Engineer: The target is the substrate-binding protein of a phosphate ABC transporter from Alcanivorax.

Its sequence is: MIMKKWIISLLLTLSATLHAEPVVVVSASSELTMLTQDEVRQLFNGLTRRASGVALKPLDLPAQSAERTGFYQRVMGKSAEQMKSYWARMIFTGRGMPPREVSSDREMVMLVGSNRNFIGYVDETKVSPQLKVVYRP

The starting design, a 68-residue minibinder, is: SVEVQKRKYKNFMKRKRKELRRLRKELKAAKGDKEKRAELRFDRDEAKNNMKSYRDVFVDFLKKAAAQ

Folding the sequences together gives this model.
């Protein structure tokens, strides 16, 4: 009898942990308020360097990070291998270079928070007061 | 072709090495200017990242060409 209550509680807890979402962030001091998914895609695909009149430099998390994989799946609809192929085509045709890669989510928060022209992404639980969310998937 | 991609890669790396030498000189000349140095460090790190990205893509291209 007691075992059934704990098993149900455990299953509900496990379900809650599967729904964390990456968010797109800029400095809290930025003039941006909101971006569309298409604007985010164009920035992170290297197709534009501006959104809403603001020059933006996109940053990427490390290639091995789950947050990066989740961001590209949710926002771009692409796997890590599909993004690798996309950038290979862009590089070989001279049409663009991938975003600068930072070393960690901690560095992402620090750089984006201190530079008005940087745009990045983090797990929503890692948003700090120095950041402003401009897009939620 | 492989030969075309080798030439593009070599020229890109040559341009980036020249850019890195220029940026390092400008960093020395900008001693005491925090804003200018922050801009120059970003450009340096971006150039290094671009060289790494192109190298990784080019290595994969050569592996695929060799497997044909």
């Amino acid at each position: 009898m007691i075992m059934k209550k704990w098993i149900i509680s455990l299953l509900l807890t496990l379900s809650a942990t599967l729904h964390a979402e990456p968010v797109v962030v800029v400095s809290a001091s930025s003039e941006l308020t909101m971006l569309t998914q298409d604007e985010v895609r164009q920035l992170f695909n290297g197709l534009t360097r501006r959104a809403s009149g603001v020059a933006l430099k996109p940053l990427d998390l490390p290639a091995q990070s789950a947050e990066r994989t989740g961001f590209y799946q949710r926002v771009m609809g692409k796997s890590a291998e599909q993004m690798k192929s996309y950038w290979a085509r862009m590089i070989f045709t001279g049409r663009g270079m991938p975003p600068r890669e930072v070393s960690s989510d901690r560095e992402m928060v620090m750089l984006v928070g201190s530079n008005r022209n940087f745009i990045g992404y983090v797990d929503e639980t890692k948003v700090s007061p120095q950041l402003k969310v401009v897009y939620r998937p | 072709s492989v030969e075309v991609q080798k030439r593009k890669y070599k020229n890109f790396m040559k341009r980036k090495r020249k850019e890195l030498r220029r940026l390092r000189k400008e960093l020395k000349a900008a001693k005491g200017d925090k804003e200018k140095r922050a801009e120059l460090r970003f450009d340096r790190d971006e150039a290094k990242n671009n060289m790494k990205s192109y190298r990784d893509v080019f290595v994969d291209f050569l592996k695929k060409a060799a497997a044909q």

Where does the binder sit?

Analyst: It covers a hydrophobic patch formed by target Ala88, Ile91 and Phe92, a loop carrying Met97, Pro98 and Arg100, and the strand residues Lys57 and Phe118. The binder's second helix supplies most of the interface, with help from Gln5 and Phe12 on its first. Every structure and outcome here is a computed prediction, and none is a laboratory measurement.

Engineer: With that design as the baseline, what does Gln5Arg/Asp60Phe do in the opening round?

Analyst: The predicted effect is negative. Binder Gln5 originally rests on target Phe92, and binder Asp60 forms a salt bridge with target Lys84. The variant cannot be placed reliably, so its contacts are unknown and neither change can be singled out.

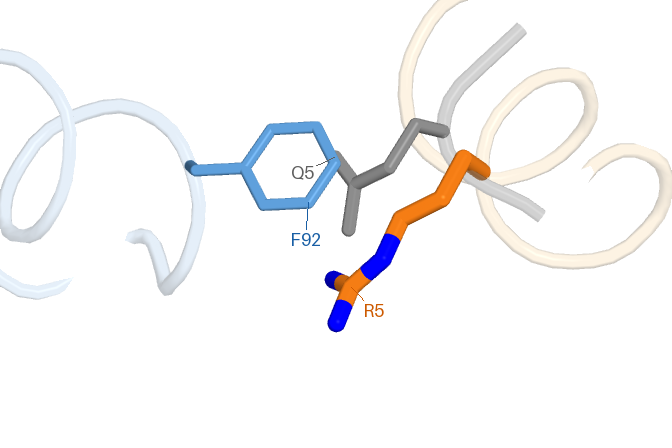
Gln5Arg is shown near target Phe92, with the old side chain gray, the new one orange and the target blue. In every panel, a dashed line is a polar contact in that particular model; only those that persist from model to model count as bonds in the text.

Engineer: What about Val57Phe, on the second helix?

Analyst: It gives a poorer predicted binder. Valine nestles against target Ala88, Ile91 and Phe92. Phenylalanine keeps Ala88 and Ile91 but loses Phe92, as does binder Tyr54. The ring is probably too bulky here, even though its chemistry suits a hydrophobic patch.

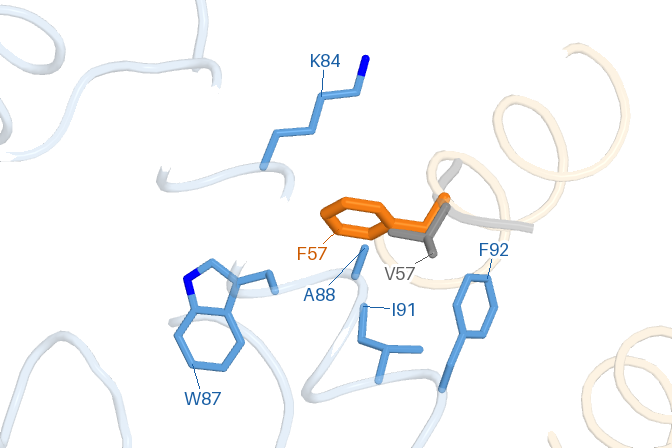
Val57Phe is shown with target Ala88, Ile91 and Phe92.

Engineer: How does Gln5Lys/Phe58His fare?

Analyst: The pair is expected to reduce affinity. Lys5 still lies against target Phe92, but His58 loses the faint touch that Phe58 has with it. Elsewhere, binder Asn49 leaves target Arg100, binder Tyr54 leaves Phe92, and the Asp60 salt bridge opens. Either change could be behind this loosening.

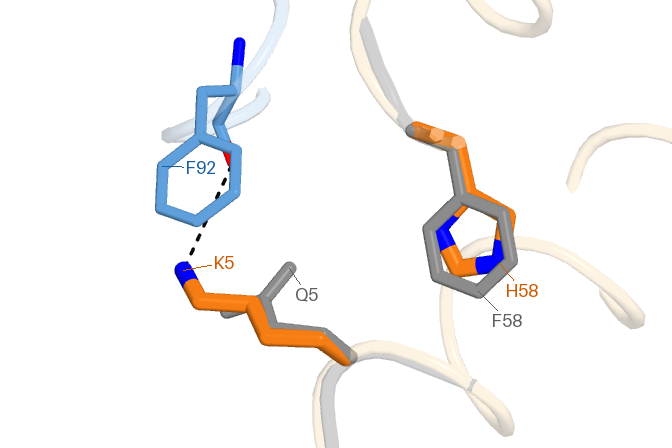
Gln5Lys/Phe58His is shown near target Phe92, with the old binder laid onto the new pose.

Engineer: And Gln5Glu/Glu39Asp?

Analyst: The predicted effect is neutral, so neither change is kept. Glu5 stays on target Phe92. Where Glu39 has no lasting contact, Asp39 makes a salt bridge and a backbone hydrogen bond with target Lys57. Losses may offset that gain, as binder Asn49, Val57 and Asp60 part from target Arg100, Ile91 and Lys84, respectively.

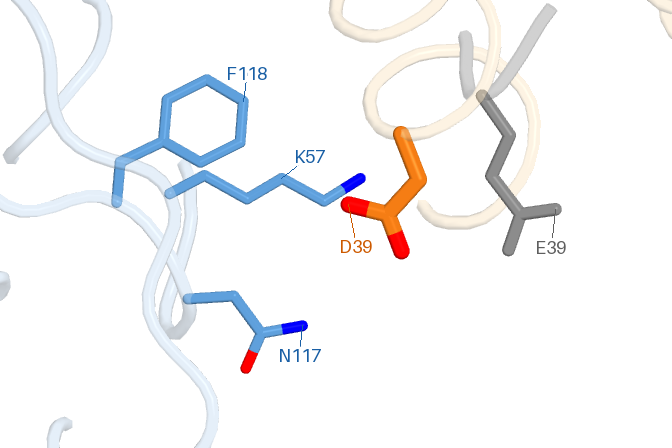
Glu39Asp is shown with target Lys57, Asn117 and Phe118.

Engineer: What comes of Asn50Gln/Val57Ala?

Analyst: That design is a poorer predicted binder. Gln50 meets target Met97 as Asn50 does, while the short Ala57 no longer reaches target Ile91. Binder Phe58 settles onto target Phe92, but binder Phe12 and Asn49 lose Met97 and Arg100. Alanine may underfill the patch, though this round cannot separate the changes.

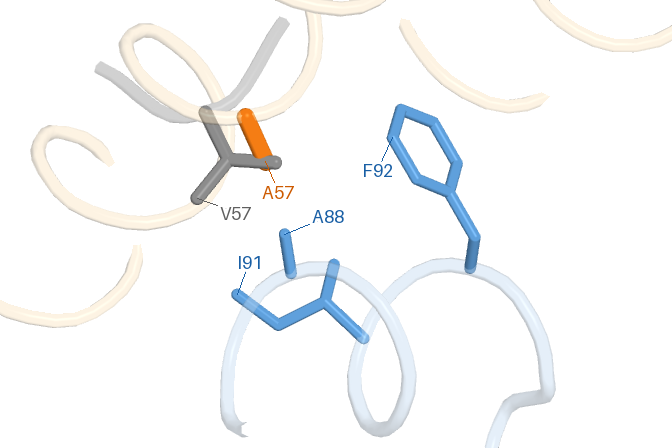
Val57Ala is shown with target Ala88, Ile91 and Phe92.

Engineer: What happens with Ser53Thr/Phe58Glu?

Analyst: The predicted effect is strongly negative. In the baseline, Ser53 sits against target Pro98 and Phe58 grazes target Phe92. No dependable arrangement emerges for the variant. A branched threonine might crowd the loop, or glutamate might put charge into hydrophobic surroundings, but both ideas are conjecture.

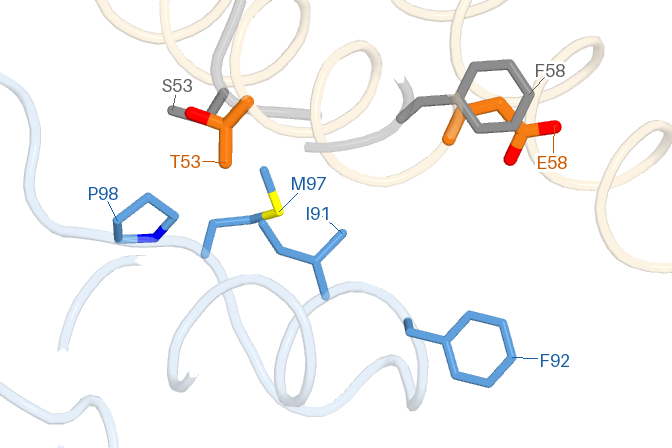
Ser53Thr/Phe58Glu is shown with target Ile91, Phe92, Met97 and Pro98.

Engineer: How about Asp45Tyr?

Analyst: It is expected to reduce affinity sharply. Binder Asp45 lies along target Arg100 and pairs with its positive charge. With tyrosine, the binder's placement becomes uncertain. Since this is a lone change, the lost salt bridge is a plausible cause, although the added bulk may also matter.

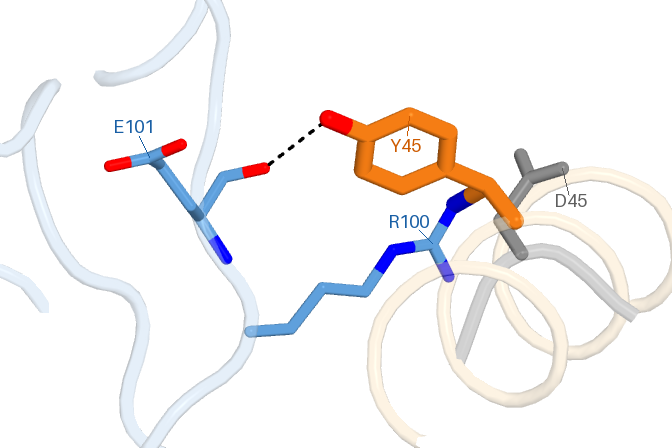
Asp45Tyr is shown with target Arg100 and Glu101.

Engineer: Where does Phe12Leu/Asn49Ser lead?

Analyst: To a poorer predicted binder. Phe12 on the first helix covers target Met97, and Asn49 on the second touches target Arg100. Both replacements are smaller and might give up packing, but the modelled complex is too uncertain to show that.

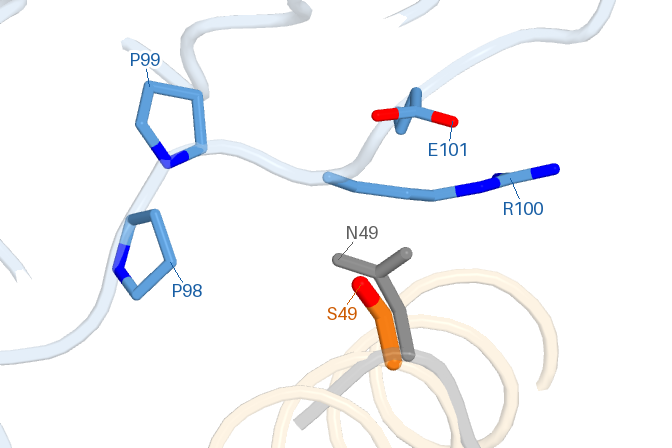
Asn49Ser is shown beside the target loop from Pro98 to Glu101.

Engineer: What does Ser53Tyr do?

Analyst: Its predicted effect is negative, and the starting design remains the baseline. Tyrosine keeps serine's contact with target Pro98 and adds Trp87 and Ile91. However, binder Asn49 loses target Arg100, and binder Asp60 loses target Lys84. Making room for the ring may cost more elsewhere than it gains locally.

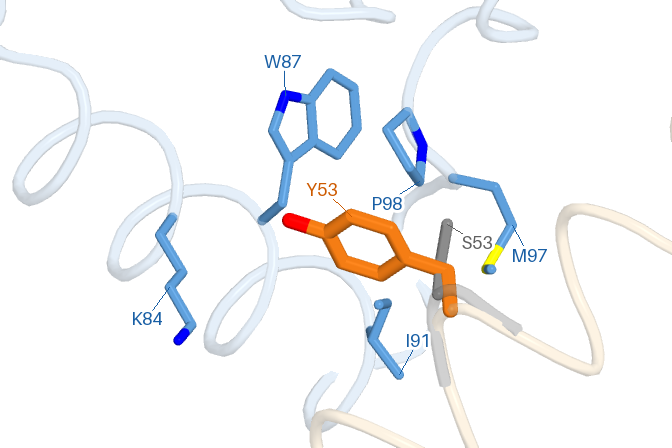
Ser53Tyr is shown with target Trp87, Ile91 and Pro98.

Engineer: What about Ala38Lys/Asn49Phe?

Analyst: This is a far better predicted binder, and it becomes the baseline. Whereas Asn49 touches only target Arg100, Phe49 spreads across Pro98, Pro99, Arg100 and Glu101. Binder Glu46 also gains a salt bridge with target Lys57. An aromatic face suits proline rings and the carbon stretches of long charged side chains. Position 38 has no stable target contact before or after, so Phe49 is the likelier contributor, though the pair does not isolate it.

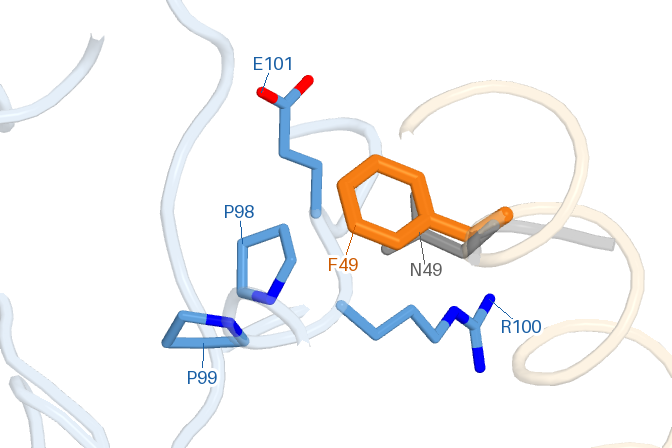
Asn49Phe is shown with target Pro98, Pro99, Arg100 and Glu101.

Engineer: On that baseline, how does Phe42Asn fare?

Analyst: It is expected to enhance affinity, and it is carried forward. Phe42 lies against target Lys57, Leu59, Arg100 and Phe118. Asparagine retains Phe118 and forms a hydrogen bond with target Asn115. Binder Asp43 gains a salt bridge to Lys57, while binder Phe49 slips off Pro98. This partly polar edge seems to prefer a compact hydrogen-bonding group to a broad ring.

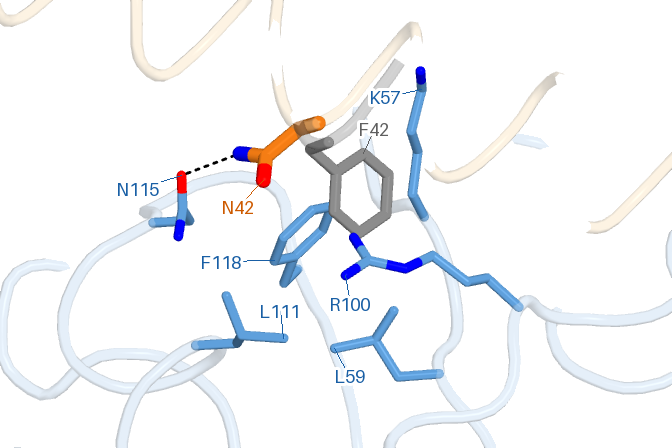
Phe42Asn is shown with target Lys57, Leu59, Arg100, Asn115 and Phe118.

Engineer: And Arg24Tyr/Lys36Arg?

Analyst: Predicted affinity is about unchanged, so the baseline stands. Position 24 on the first helix and position 36 on the second make no persistent target contact before or after, which probably explains the indifference.

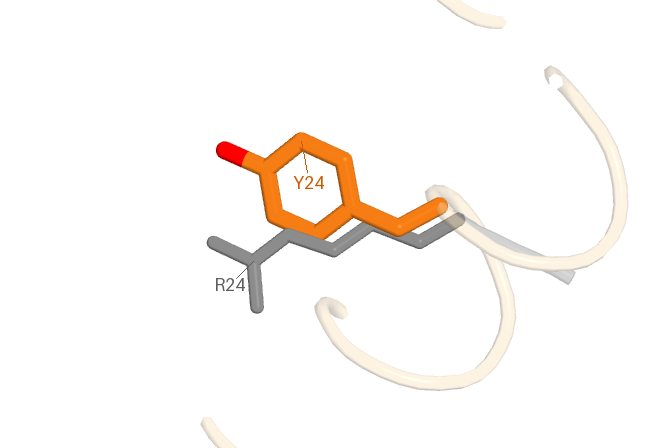
Arg24Tyr is shown with no target residue close enough to draw.

Engineer: What does Phe58Tyr bring?

Analyst: A neutral predicted effect, and it is not adopted. Either ring only brushes target Phe92, so the added hydroxyl appears tolerated without offering the interface anything.

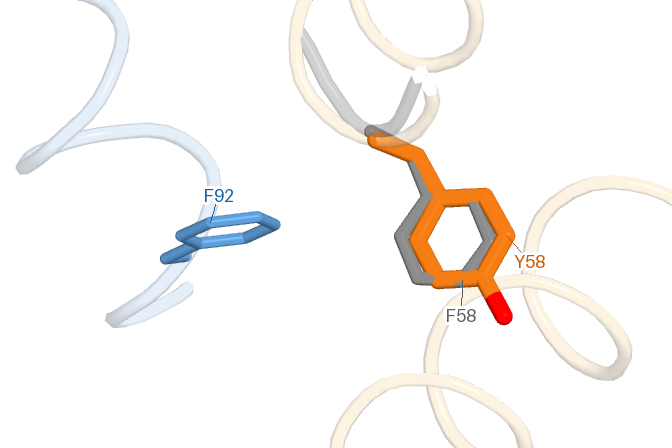
Phe58Tyr is shown near target Phe92.

Engineer: What happens with Glu39Asp alone?

Analyst: It is expected to leave affinity about the same, and Glu39 stays. Neither acid holds on to the target here. The earlier link from Asp39 to target Lys57 does not recur, perhaps because binder Asp43 and Glu46 now engage that lysine.

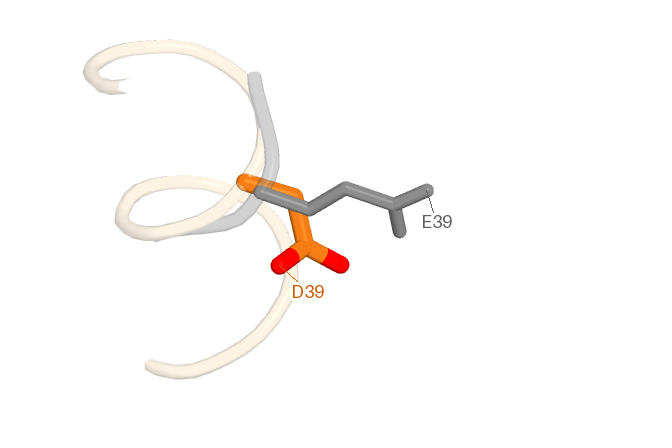
Glu39Asp is shown with no target residue near enough to draw.

Engineer: And Gln5Glu alone?

Analyst: The predicted effect is again neutral, so Gln5 stays. Glutamate rests on target Phe92 as glutamine does, although binder Tyr54 loses its contact with that ring. The similar shapes of glutamate and glutamine may matter more than their difference in charge.

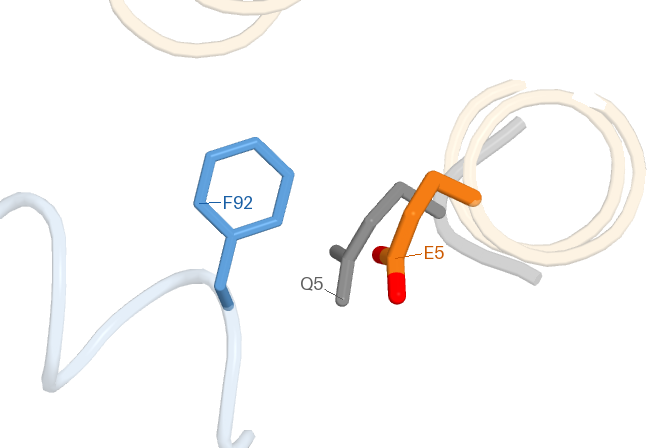
Gln5Glu is shown beside target Phe92.

Engineer: How does Asn50Val/Tyr54His turn out?

Analyst: It makes a much poorer predicted binder. Val50 keeps target Met97, and binder Phe49 regains Pro98. But His54 touches only target Ile91, where Tyr54 spans Ile91 and Phe92, and binder Lys8 loses its hydrogen bond to the Phe92 backbone. The smaller, more polar histidine may cover the patch badly. Still, Tyr54 loses Phe92 harmlessly in the previous round, so that contact alone is no explanation, and valine may share the blame.

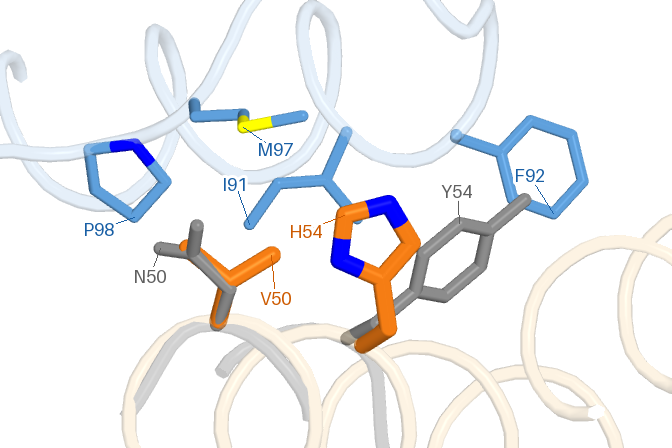
Asn50Val/Tyr54His is shown with target Ile91, Phe92, Met97 and Pro98.

Engineer: What about Asn50Gln by itself?

Analyst: It is an equally good predicted binder, or nearly so, and is not kept. Both amides lie against target Met97, and binder Phe49 picks up Pro98. This points to Val57Ala as the liability in the earlier pair, although the baseline differs.

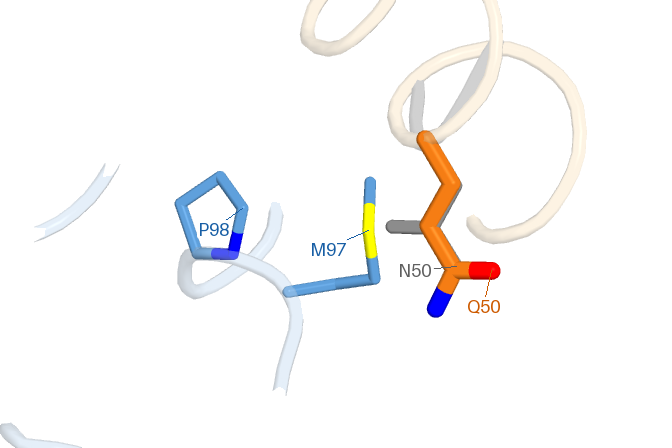
Asn50Gln is shown with target Met97 and Pro98.

Engineer: What does Lys38Arg/Phe49Val do?

Analyst: It is expected to reduce affinity greatly. In this baseline, Lys38 donates a hydrogen bond to the backbone of target Ser114, whereas Arg38 only skims Ser114 and Asn115. Val49 keeps target Arg100 but gives up Pro99 and Glu101. That fits a need for a broad side chain over the loop, but both positions lose contacts, so both may contribute.

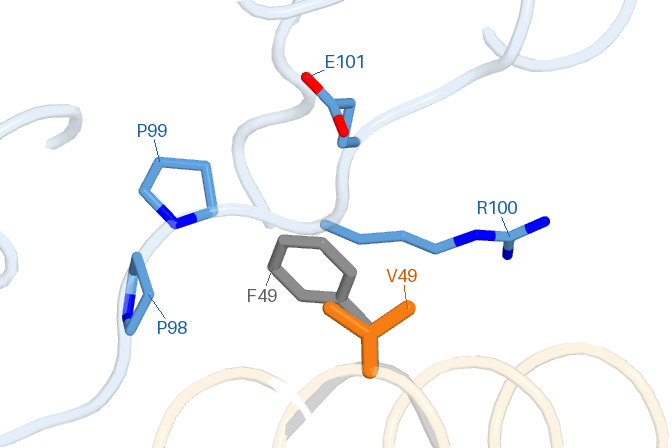
Phe49Val is shown with target Pro98, Pro99, Arg100 and Glu101.

Engineer: Which design comes out best overall?

Analyst: The one carrying Ala38Lys/Phe42Asn/Asn49Phe. It is a far better predicted binder than the start, and its interface is modelled with confidence.

Its sequence is: SVEVQKRKYKNFMKRKRKELRRLRKELKAAKGDKEKRKELRNDRDEAKFNMKSYRDVFVDFLKKAAAQ

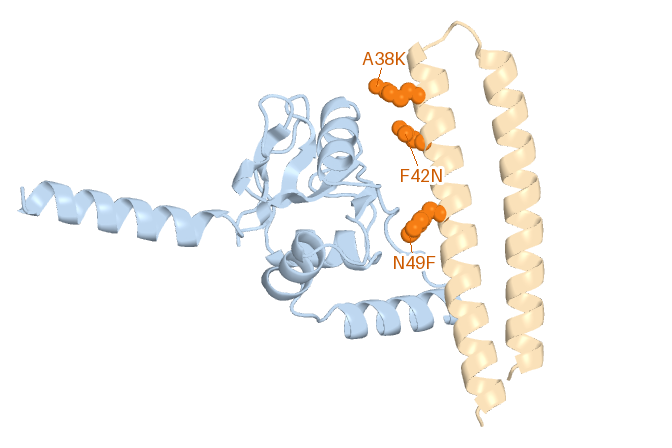
The final complex is shown with the target pale blue, the binder pale orange and the side chains that differ from the start as orange spheres.

Engineer: So what does this target want from a binder?

Analyst: The predictions favor a helix whose chemistry follows the surface beneath it. At the target loop, they favor an aromatic ring at binder position 49, lying across Pro99 to Glu101, and an aspartate at 45 paired with Arg100. At the polar edge, they favor a small amide at binder position 42 for target Asn115. There, binder Asp43 and Glu46 meet target Lys57 and binder Lys38 reaches target Ser114, though their separate worth is untested.

Over the target's hydrophobic helix patch, the preferred design has Tyr54 and a medium-sized Val57, supported by Gln5, Lys8 and Phe61 around target Phe92 and by Asp60 at target Lys84. Binder Phe12 and an amide at 50 cover target Met97, and a small Ser53 fits beside target Pro98.

The predictions argue against large rings at binder positions 42, 45, 53 and 57. Less firmly, since the evidence comes from paired changes, they argue against shrinking 49, 54 or 57, or putting histidine or glutamate at 58. They favor added contact only where the rest of the interface can accommodate it.